Engineer: The target is the probable deoxyuridine 5'-triphosphate nucleotidohydrolase of Methanothermobacter thermautotrophicus: MMIGEQLLKKLFPDFEELVQPAGIDLRVDKVYRQMGPGSLIDDEKNLPPLEMLEPPIYRLEPGKAYLASVDRMIEIPEGYAMLYLPRSTLLRSFVSVQTAVGDPGFRGTLQFLLHNHGEYEYTLKRGERIVQAVVFPVEGSGKYSGSYQE

The starting design is a 90-residue minibinder: NNREEDDRQAFETYMAAMHQLADQIRSGQISPHDKEVVQIALELFGLLVDYVRRYPSPEDEARLQRLLDRLLRAFAGNPRAQERLREIAQ

Predicted complex (target, then binder):
């Protein structure tokens, strides 16, 4: 069964105004640039130091990558997963968005890698919708062979 | 209540997500052998099939068949995933 707005508003009450059928729009909050190296050696992680860009207008330089956070925490209920569909205006502006699949039970602030592949500066305002989290059931609650269960 | 309208919008959203997933697999960004990826593809494809069965339309049936063809090509190196996709389709 497809997930409608009413169910999504109940599952994600902190995102009520951002709910669409099958998905939740995500607004950018903070944007960071990399200020030094990171490493992963023998499973020991050292994350790069970051510097927050000055809000509310973020200027993404040509060829550079940035880390962007979403403006509120999300908790993905058990039995549901997410995929992230970047807003098409970013793709048409040569900006790619990357993150992992959202697993059931995840709780935290989502982060996305933004990369300006273009030759010109891209301007992004704090609070703009940049990604849709597409929500779907996984344990067979929305079963791909659901006709067998009734 | 606009249940059917909500289902329609969700169908379009899942179709877009599945085409994106197929593109990511074809381009090498995502492995067709990743068990989580396979399970996601099967779950989402099943939802799309269920929608077309609930709201039959020759146009949507053709769209679903084209998506299936793309998914089968994306999973060319994973015959088990291909078989499961075909089973969901009938």
């Amino acid at each position: 069964m497809m997930i409608g707005e009413q169910l999504l508003k109940k599952l994600f009450p902190d995102f009520e105004e951002l709910v669409q059928p099958a998905g939740i729009d995500l607004r950018v909050d903070k944007v960071y640039r990399q200020m030094g190296p990171g490493s992963l050696i023998d499973d020991e992680k050292n994350l790069p130091p970051l510097e927050m860009l000055e809000p509310p207008i973020y200027r993404l330089e040509p060829g550079k990558a940035y880390l962007a956070s979403v403006d509120r925490m999300i908790e993905i209920p058990e039995g549901y997963a997410m995929l992230y569909l970047p807003r098409s205006t970013l793709l048409r502006s040569f900006v790619s968005v990357q993150t992992a699949v959202g697993d059931p039970g995840f709780r935290g602030t989502l982060q996305f890698l933004l990369h300006n592949h273009g030759e010109y500066e891209y301007t992004l305002k704090r609070g703009e919708r940049i990604v849709q989290a597409v929500v779907f059931p996984v344990e067979g609650s929305g079963k791909y062979s659901g006709s067998y269960q009734e | 209540n606009n249940r059917e309208e909500d289902d329609r919008q969700a169908f379009e959203t899942y179709m877009a997500a599945m085409h994106q997933l197929a593109d990511q697999i074809r381009s090498g960004q995502i492995s067709p052998h990743d068990k989580e990826v396979v399970q996601i593809a099967l779950e989402l494809f099943g939802l799309l099939v269920d929608y077309v069965r609930r709201y039959p339309s020759p146009e949507d049936e053709a769209r679903l068949q084209r998506l299936l063809d793309r998914l089968l090509r994306a999973f060319a190196g994973n015959p088990r995933a291909q078989e499961r996709l075909r089973e969901i389709a009938q």

Where do they meet?

Analyst: Binder helices 1 and 2 cover a mostly hydrophobic strand surface, including target L83, L85, V134 and F136, and reach target loop residues such as M2, P21 and V101. All structures and binding effects here are computed rather than measured, so they may be mistaken. Each round is compared with the reference, the best design so far.

Engineer: Binder F11, in helix 1, rests against target M2. Is F11R affinity-enhancing, affinity-reducing or affinity-neutral?

Analyst: Affinity-neutral, by prediction, so the start remains the reference. Arginine only grazes M2, which suggests this packing is dispensable in the starting design.

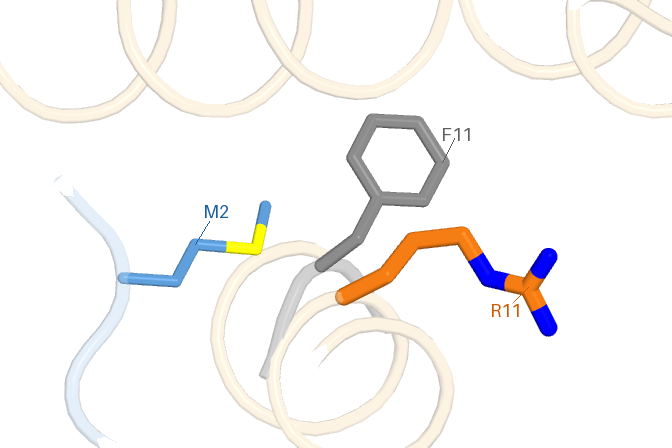
F11R beside target M2, with the old side chain gray, the new one orange and the target's residues blue. Each close-up shows one of several predicted models, with close polar atoms joined by dashes; the text goes by what most predictions agree on, which may be fewer bonds.

Engineer: If that same phenylalanine becomes tyrosine, F11Y, which way does binding move?

Analyst: Probably nowhere; the prediction is flat and F11 stays. Tyrosine preserves both the aromatic ring and the contact with target M2, and its hydroxyl apparently adds little.

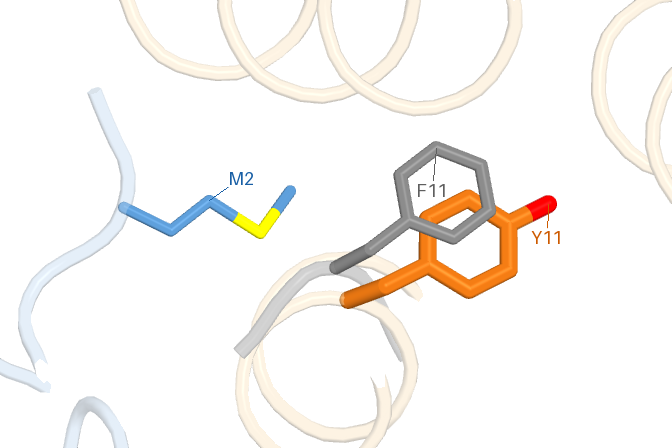
F11Y beside target M2.

Engineer: Binder T13 sits against target A22 and V134. I need something at least as good as the reference. Does T13N clear that bar?

Analyst: No, its predicted binding falls short, so T13 stays. The variant cannot be placed reliably on the target. Losing threonine's methyl group may weaken the hydrophobic fit, but that is inference from chemistry alone.

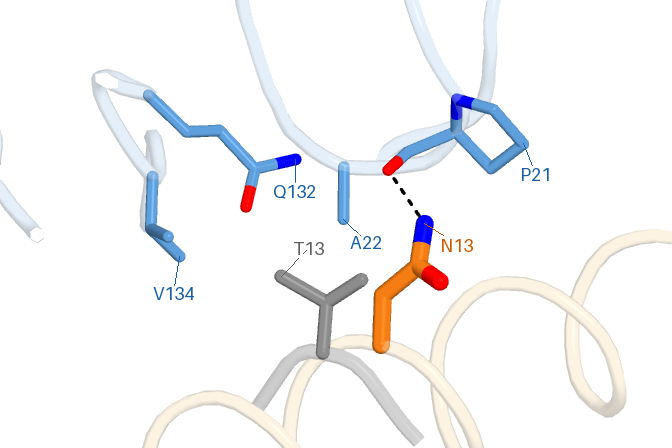
T13N with target P21, A22, Q132 and V134.

Engineer: In binder helix 2, E43 leans on target V138 and R54 brushes target M1. E43Q with R54Y would impair recognition: true?

Analyst: Not true; modelled recognition holds steady, and neither mutation is kept. Q43 skims target F136 and V138, while Y54 lies against target Y148 and Q149 and hydrogen-bonds to the Y148 backbone. The binder shifts and helix 1 loses packing on V134 and F136, possibly cancelling those gains.

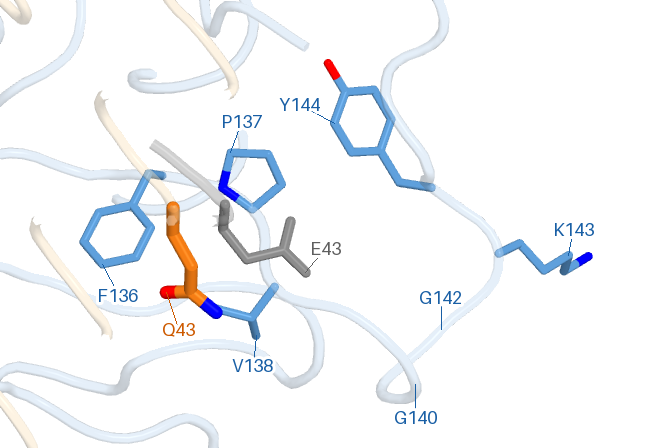
E43Q with target F136, P137, V138 and nearby loop residues.

Engineer: Binder L47 touches target P137, while R53, also in helix 2, has no lasting contact. I only have budget for improvements. Does L47Q with R53S qualify?

Analyst: It doesn't; predicted binding is flat and the reference stands. This variant's placement is uncertain, so contacts cannot explain the result, and it is weak evidence that either position is freely changeable.

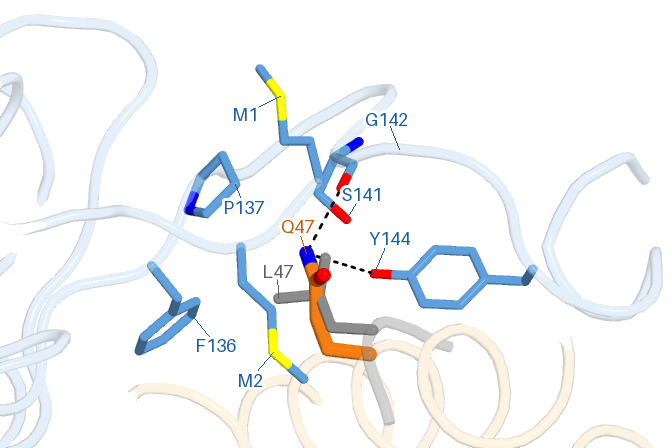
L47Q with target M1, M2, F136, P137 and Y144.

Engineer: Binder E36, in helix 2, lies near target D103, another negative charge. Imagine a version differing only by E36L. How does its affinity compare?

Analyst: Much higher in the prediction, and it becomes the reference. Leucine nestles against target V101, D103 and P104. The mutation probably helps twice, removing charge repulsion and giving the valine and proline a nonpolar partner. Elsewhere, binder Q24 gains a hydrogen bond to target T99.

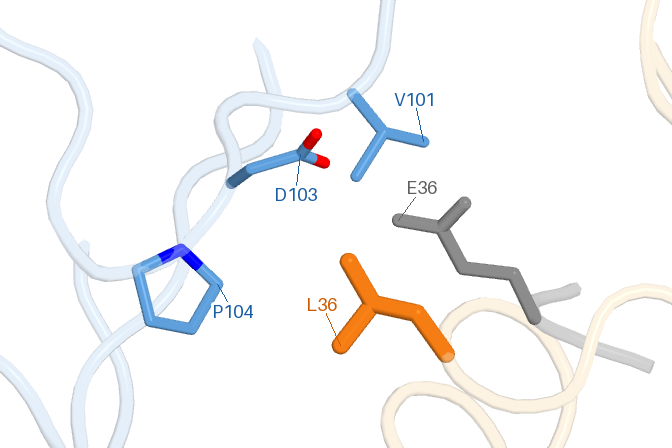
E36L with target V101, D103 and P104.

Engineer: Now binder R3 touches target M1, and binder D50 hydrogen-bonds to target Y144. Binder E43 meets target P137 and hydrogen-bonds to S145 and the G142 backbone. How would you categorise R3Q, E43S and D50E together?

Analyst: As affinity-neutral in the model, so they are not carried forward. Q3 and E50 have no persistent partners, while S43 hydrogen-bonds to the target P137 backbone. Helix 1 shifts from target M2 toward M1, perhaps an even trade.

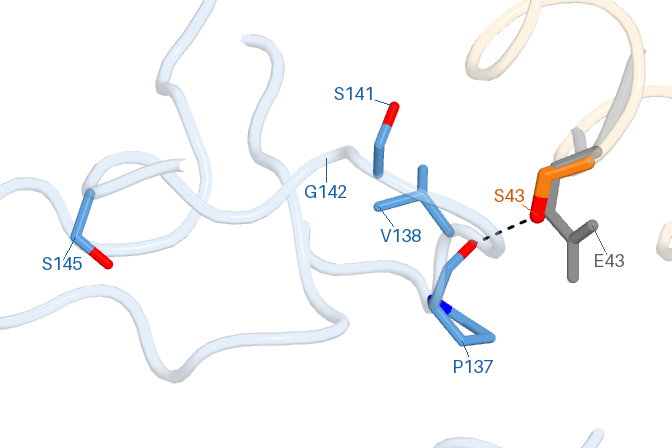
E43S with target P137, V138, S141, G142 and S145.

Engineer: Binder D6, in helix 1, touches target P21 and sits near the like-charged E5. If the reference acquires D6R, where does binding go?

Analyst: Downward, the prediction says, so the reference is unchanged. Arginine forms a salt bridge with target E5, but binder Q9, A10 and F11 lose contacts with target Q20, P21 and M2, respectively. The new charge pair may not repay that disturbance.

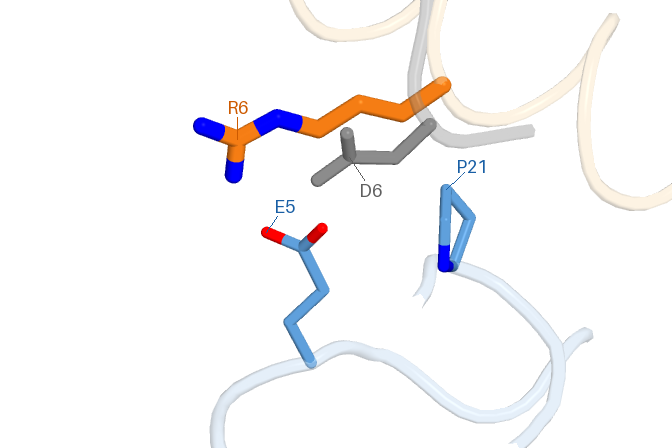
D6R with target E5 and P21.

Engineer: Binder A10 fits against target M2 and P21. In helix 4, R80 grazes target Y148 through E150, and I88 touches target Y144. Does combining A10E, R80E and I88L at least match the reference?

Analyst: No, it is predicted to fall far short and is dropped. E10 meets target M1, P21 and A22 in a shifted pose, E80 has no stable contact, and L88 retains Y144. A larger, charged residue may fit alanine's nonpolar niche poorly, but no mutation is isolated here.

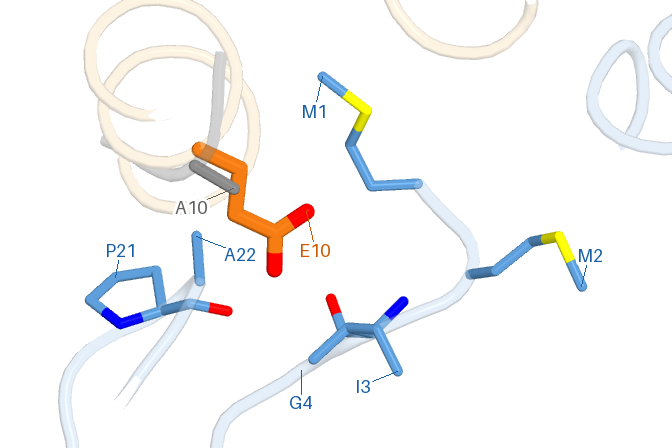
A10E with target M1 through G4, P21 and A22.

Engineer: Binder Q9 hydrogen-bonds to target Q20 and rests on P21. Q9E, with the same R80E and I88L, would impair recognition: true?

Analyst: True, and severely so in the model; this set is dropped too. E9 keeps P21 but loses the hydrogen bond and brings negative charge near target E5. E80 again lacks a partner, and L88 moves to target Y148. Repulsion is plausible, though the shared helix 4 mutations could account for both rounds.

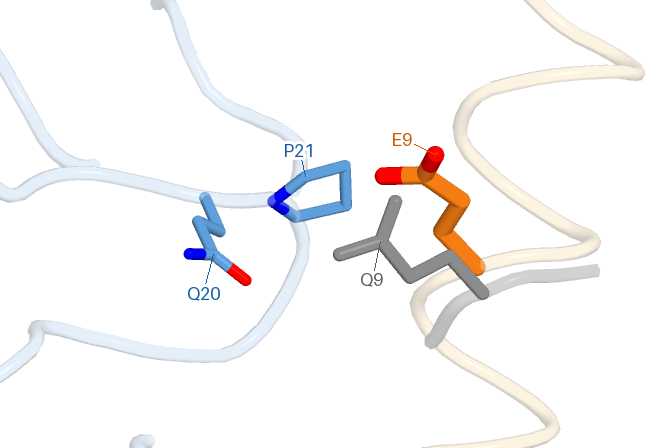
Q9E with target Q20 and P21.

Engineer: Binder F11 still lies against target M2. Does F11I earn a place in a budget reserved for improvements?

Analyst: It doesn't; predicted binding goes down and F11 stays. Isoleucine still reaches M2, though binder D6, Q9 and A10 lose contacts. Since arginine is tolerated in the starting design, ring loss alone is a poor explanation. Isoleucine's branching near the backbone may suit this helix less well.

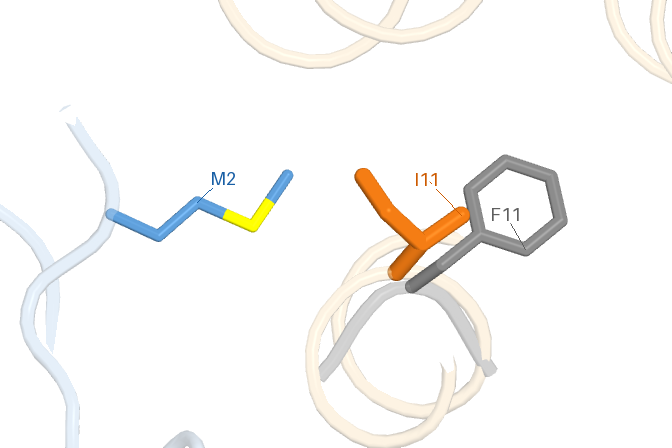
F11I beside target M2.

Engineer: Binder K35, in helix 2, touches target E150, and binder E43 holds target P137, G142 and S145. How does a version with K35N and E43Y compare?

Analyst: Its computed affinity is far lower, so neither is kept. N35 hydrogen-bonds to the target S147 backbone. Y43 lies on target F136 and P137 and bonds to the M1 backbone. The pose moves and binder A10 and F11 lose packing, perhaps because of tyrosine's bulk, although K35N may contribute.

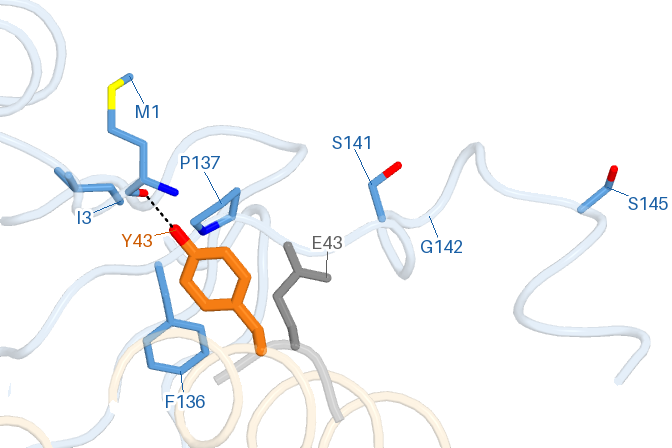
E43Y with target M1, F136, P137, G142 and S145.

Engineer: Binder A17 faces target L83, L85 and V134. In helix 2, L44 rests on target F136 and G46 skims target Y144. Which category fits A17Q, L44A and G46E together?

Analyst: Affinity-neutral, as modelled, leaving the reference in place. Q17 touches target L83, V134 and F136 and hydrogen-bonds to the Y84 and L85 backbone. A44 still meets F136, and E46 has no consistent partner. The binder shifts, and lost packing on target M2 may offset the new bonds.

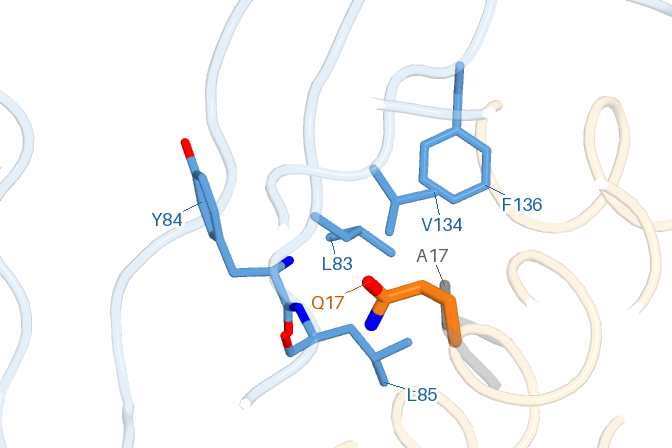
A17Q with target L83, Y84, L85, V134 and F136.

Engineer: Binder A16 touches target L85, with binder D6 still beside target E5 and P21, and binder E43 bonded to target G142 and S145. Suppose the reference acquires D6R, A16Q and E43S. Which way does binding move?

Analyst: Upward, by prediction, and this becomes the reference. In a shifted pose, Q16 keeps L85, R6 only brushes E5 and P21, and S43 lightly touches target P137 and V138. These contacts do not explain the gain. A16Q is the only untried mutation, but the three may depend on one another.

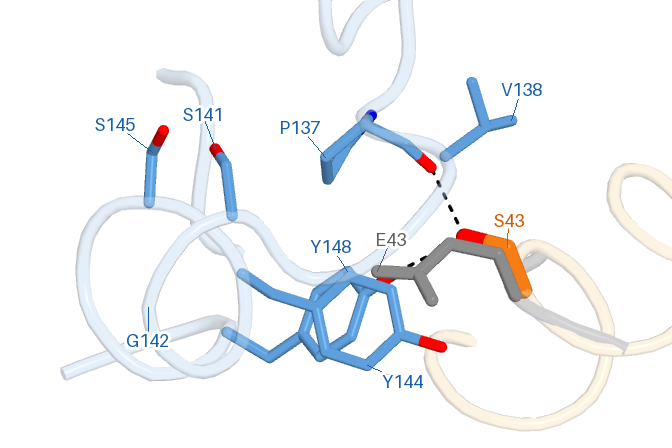
E43S with target P137, V138, G142, Y144 and S145.

Engineer: Binder A10 now sits on target P21 and A22, and binder A17 on target L83 and V134. Is A10W with A17M at least as good as this reference?

Analyst: No, expected binding is far weaker, and both alanines stay. No dependable bound arrangement emerges. Larger side chains may hold helix 1 away from the target, though either mutation could be responsible.

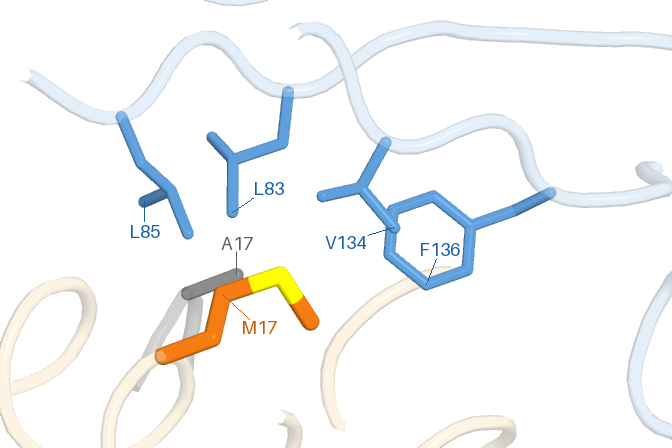
A17M with target L83, L85, V134 and F136.

Engineer: Binder Q16 touches target L85, while binder F11 and D50 currently lack steady contacts. Is it true that F11N, Q16E and D50Y together would impair recognition?

Analyst: True; the predicted loss is large, and none is kept. N11 remains unengaged, E16 stays on L85, and Y50 reaches target M2. Binder Y14 loses its hydrogen bond to the target V135 backbone. That loss, or a charge beside nonpolar L85, might be costly, but the causes cannot be separated.

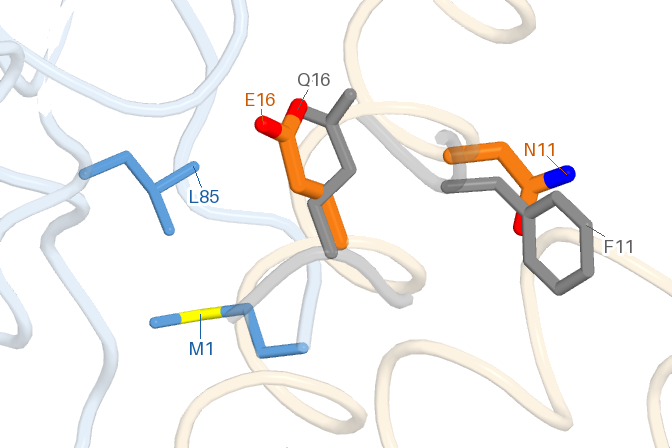
Q16E and F11N with target M1 and L85.

Engineer: Binder L44 lies against target F136, and binder R54 just reaches target M1. If I pay only for improvements, does L44G with R54K qualify?

Analyst: It qualifies; predicted binding rises, and the pair joins the reference. K54 settles against M1, G44 hardly meets F136, and binder M18 now packs against that ring. Removing leucine may make room for methionine, though the lysine could matter as much.

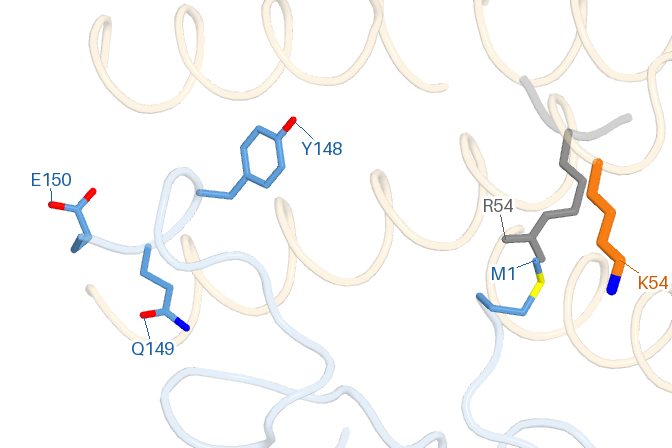
R54K with target M1, Y148, Q149 and E150.

Engineer: With binder Q16 on target L85 and binder G44 grazing target F136, imagine Q16F plus G44I. How does affinity compare?

Analyst: Far lower than the reference in the model, so both are discarded. F16 touches L85 and I44 touches F136, but binder T13 and A17 lose target V134, and binder Y14 loses F136. The added bulk plausibly pries helix 1 off the strands.

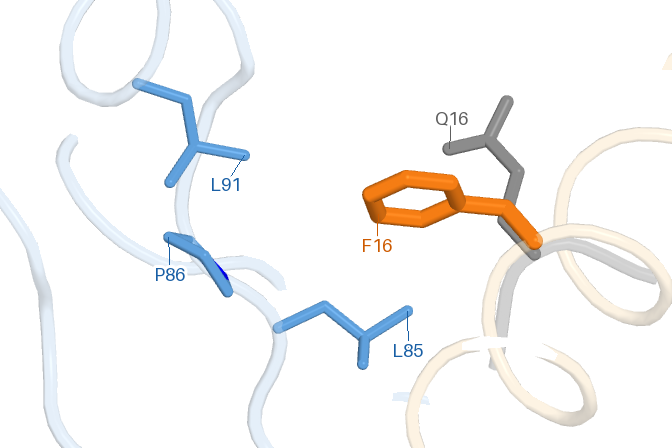
Q16F with target L85, P86 and L91.

Engineer: Which design comes out best overall?

Analyst: The one carrying D6R, A16Q, E36L, E43S, L44G and R54K. It has a confidently modelled interface and is predicted to bind far better than the start: NNREERDRQAFETYMQAMHQLADQIRSGQISPHDKLVVQIALSGFGLLVDYVRKYPSPEDEARLQRLLDRLLRAFAGNPRAQERLREIAQ

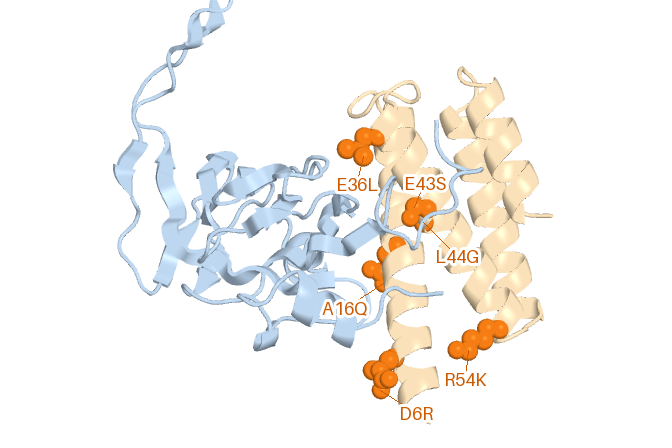
The final complex, with the target pale blue, the binder pale orange and side chains that differ from the start as orange spheres.

Engineer: What does this target want from a binder?

Analyst: The predictions most clearly favor a nonpolar residue such as leucine at binder position 36, against target V101, D103 and P104. They also favor a close-fitting helix 1, with compact A10, T13 and A17 over target P21, A22, L85 and V134. Binder Y14, M18 and I40 surround target F136, while binder Y14 and Q20 hydrogen-bond to the target backbone, though no mutation tests those residues.

Arginine at binder position 6, glutamine at 16 and serine at 43 are favored only as a set. In the final complex they respectively form a salt bridge with target E5, cover L85 and hydrogen-bond to the P137 backbone. Binder G44 and K54 are likewise supported only as a pair.

The predictions disfavor an acid facing target D103, asparagine at binder position 13 and isoleucine at 11. Less certainly, because the mutations come in groups, they argue against new acids at 9, 10 or 16, large aromatics at 10, 16 or 43, and the R80E and I88L pair. An added contact seems to be worth little when it loosens helix 1.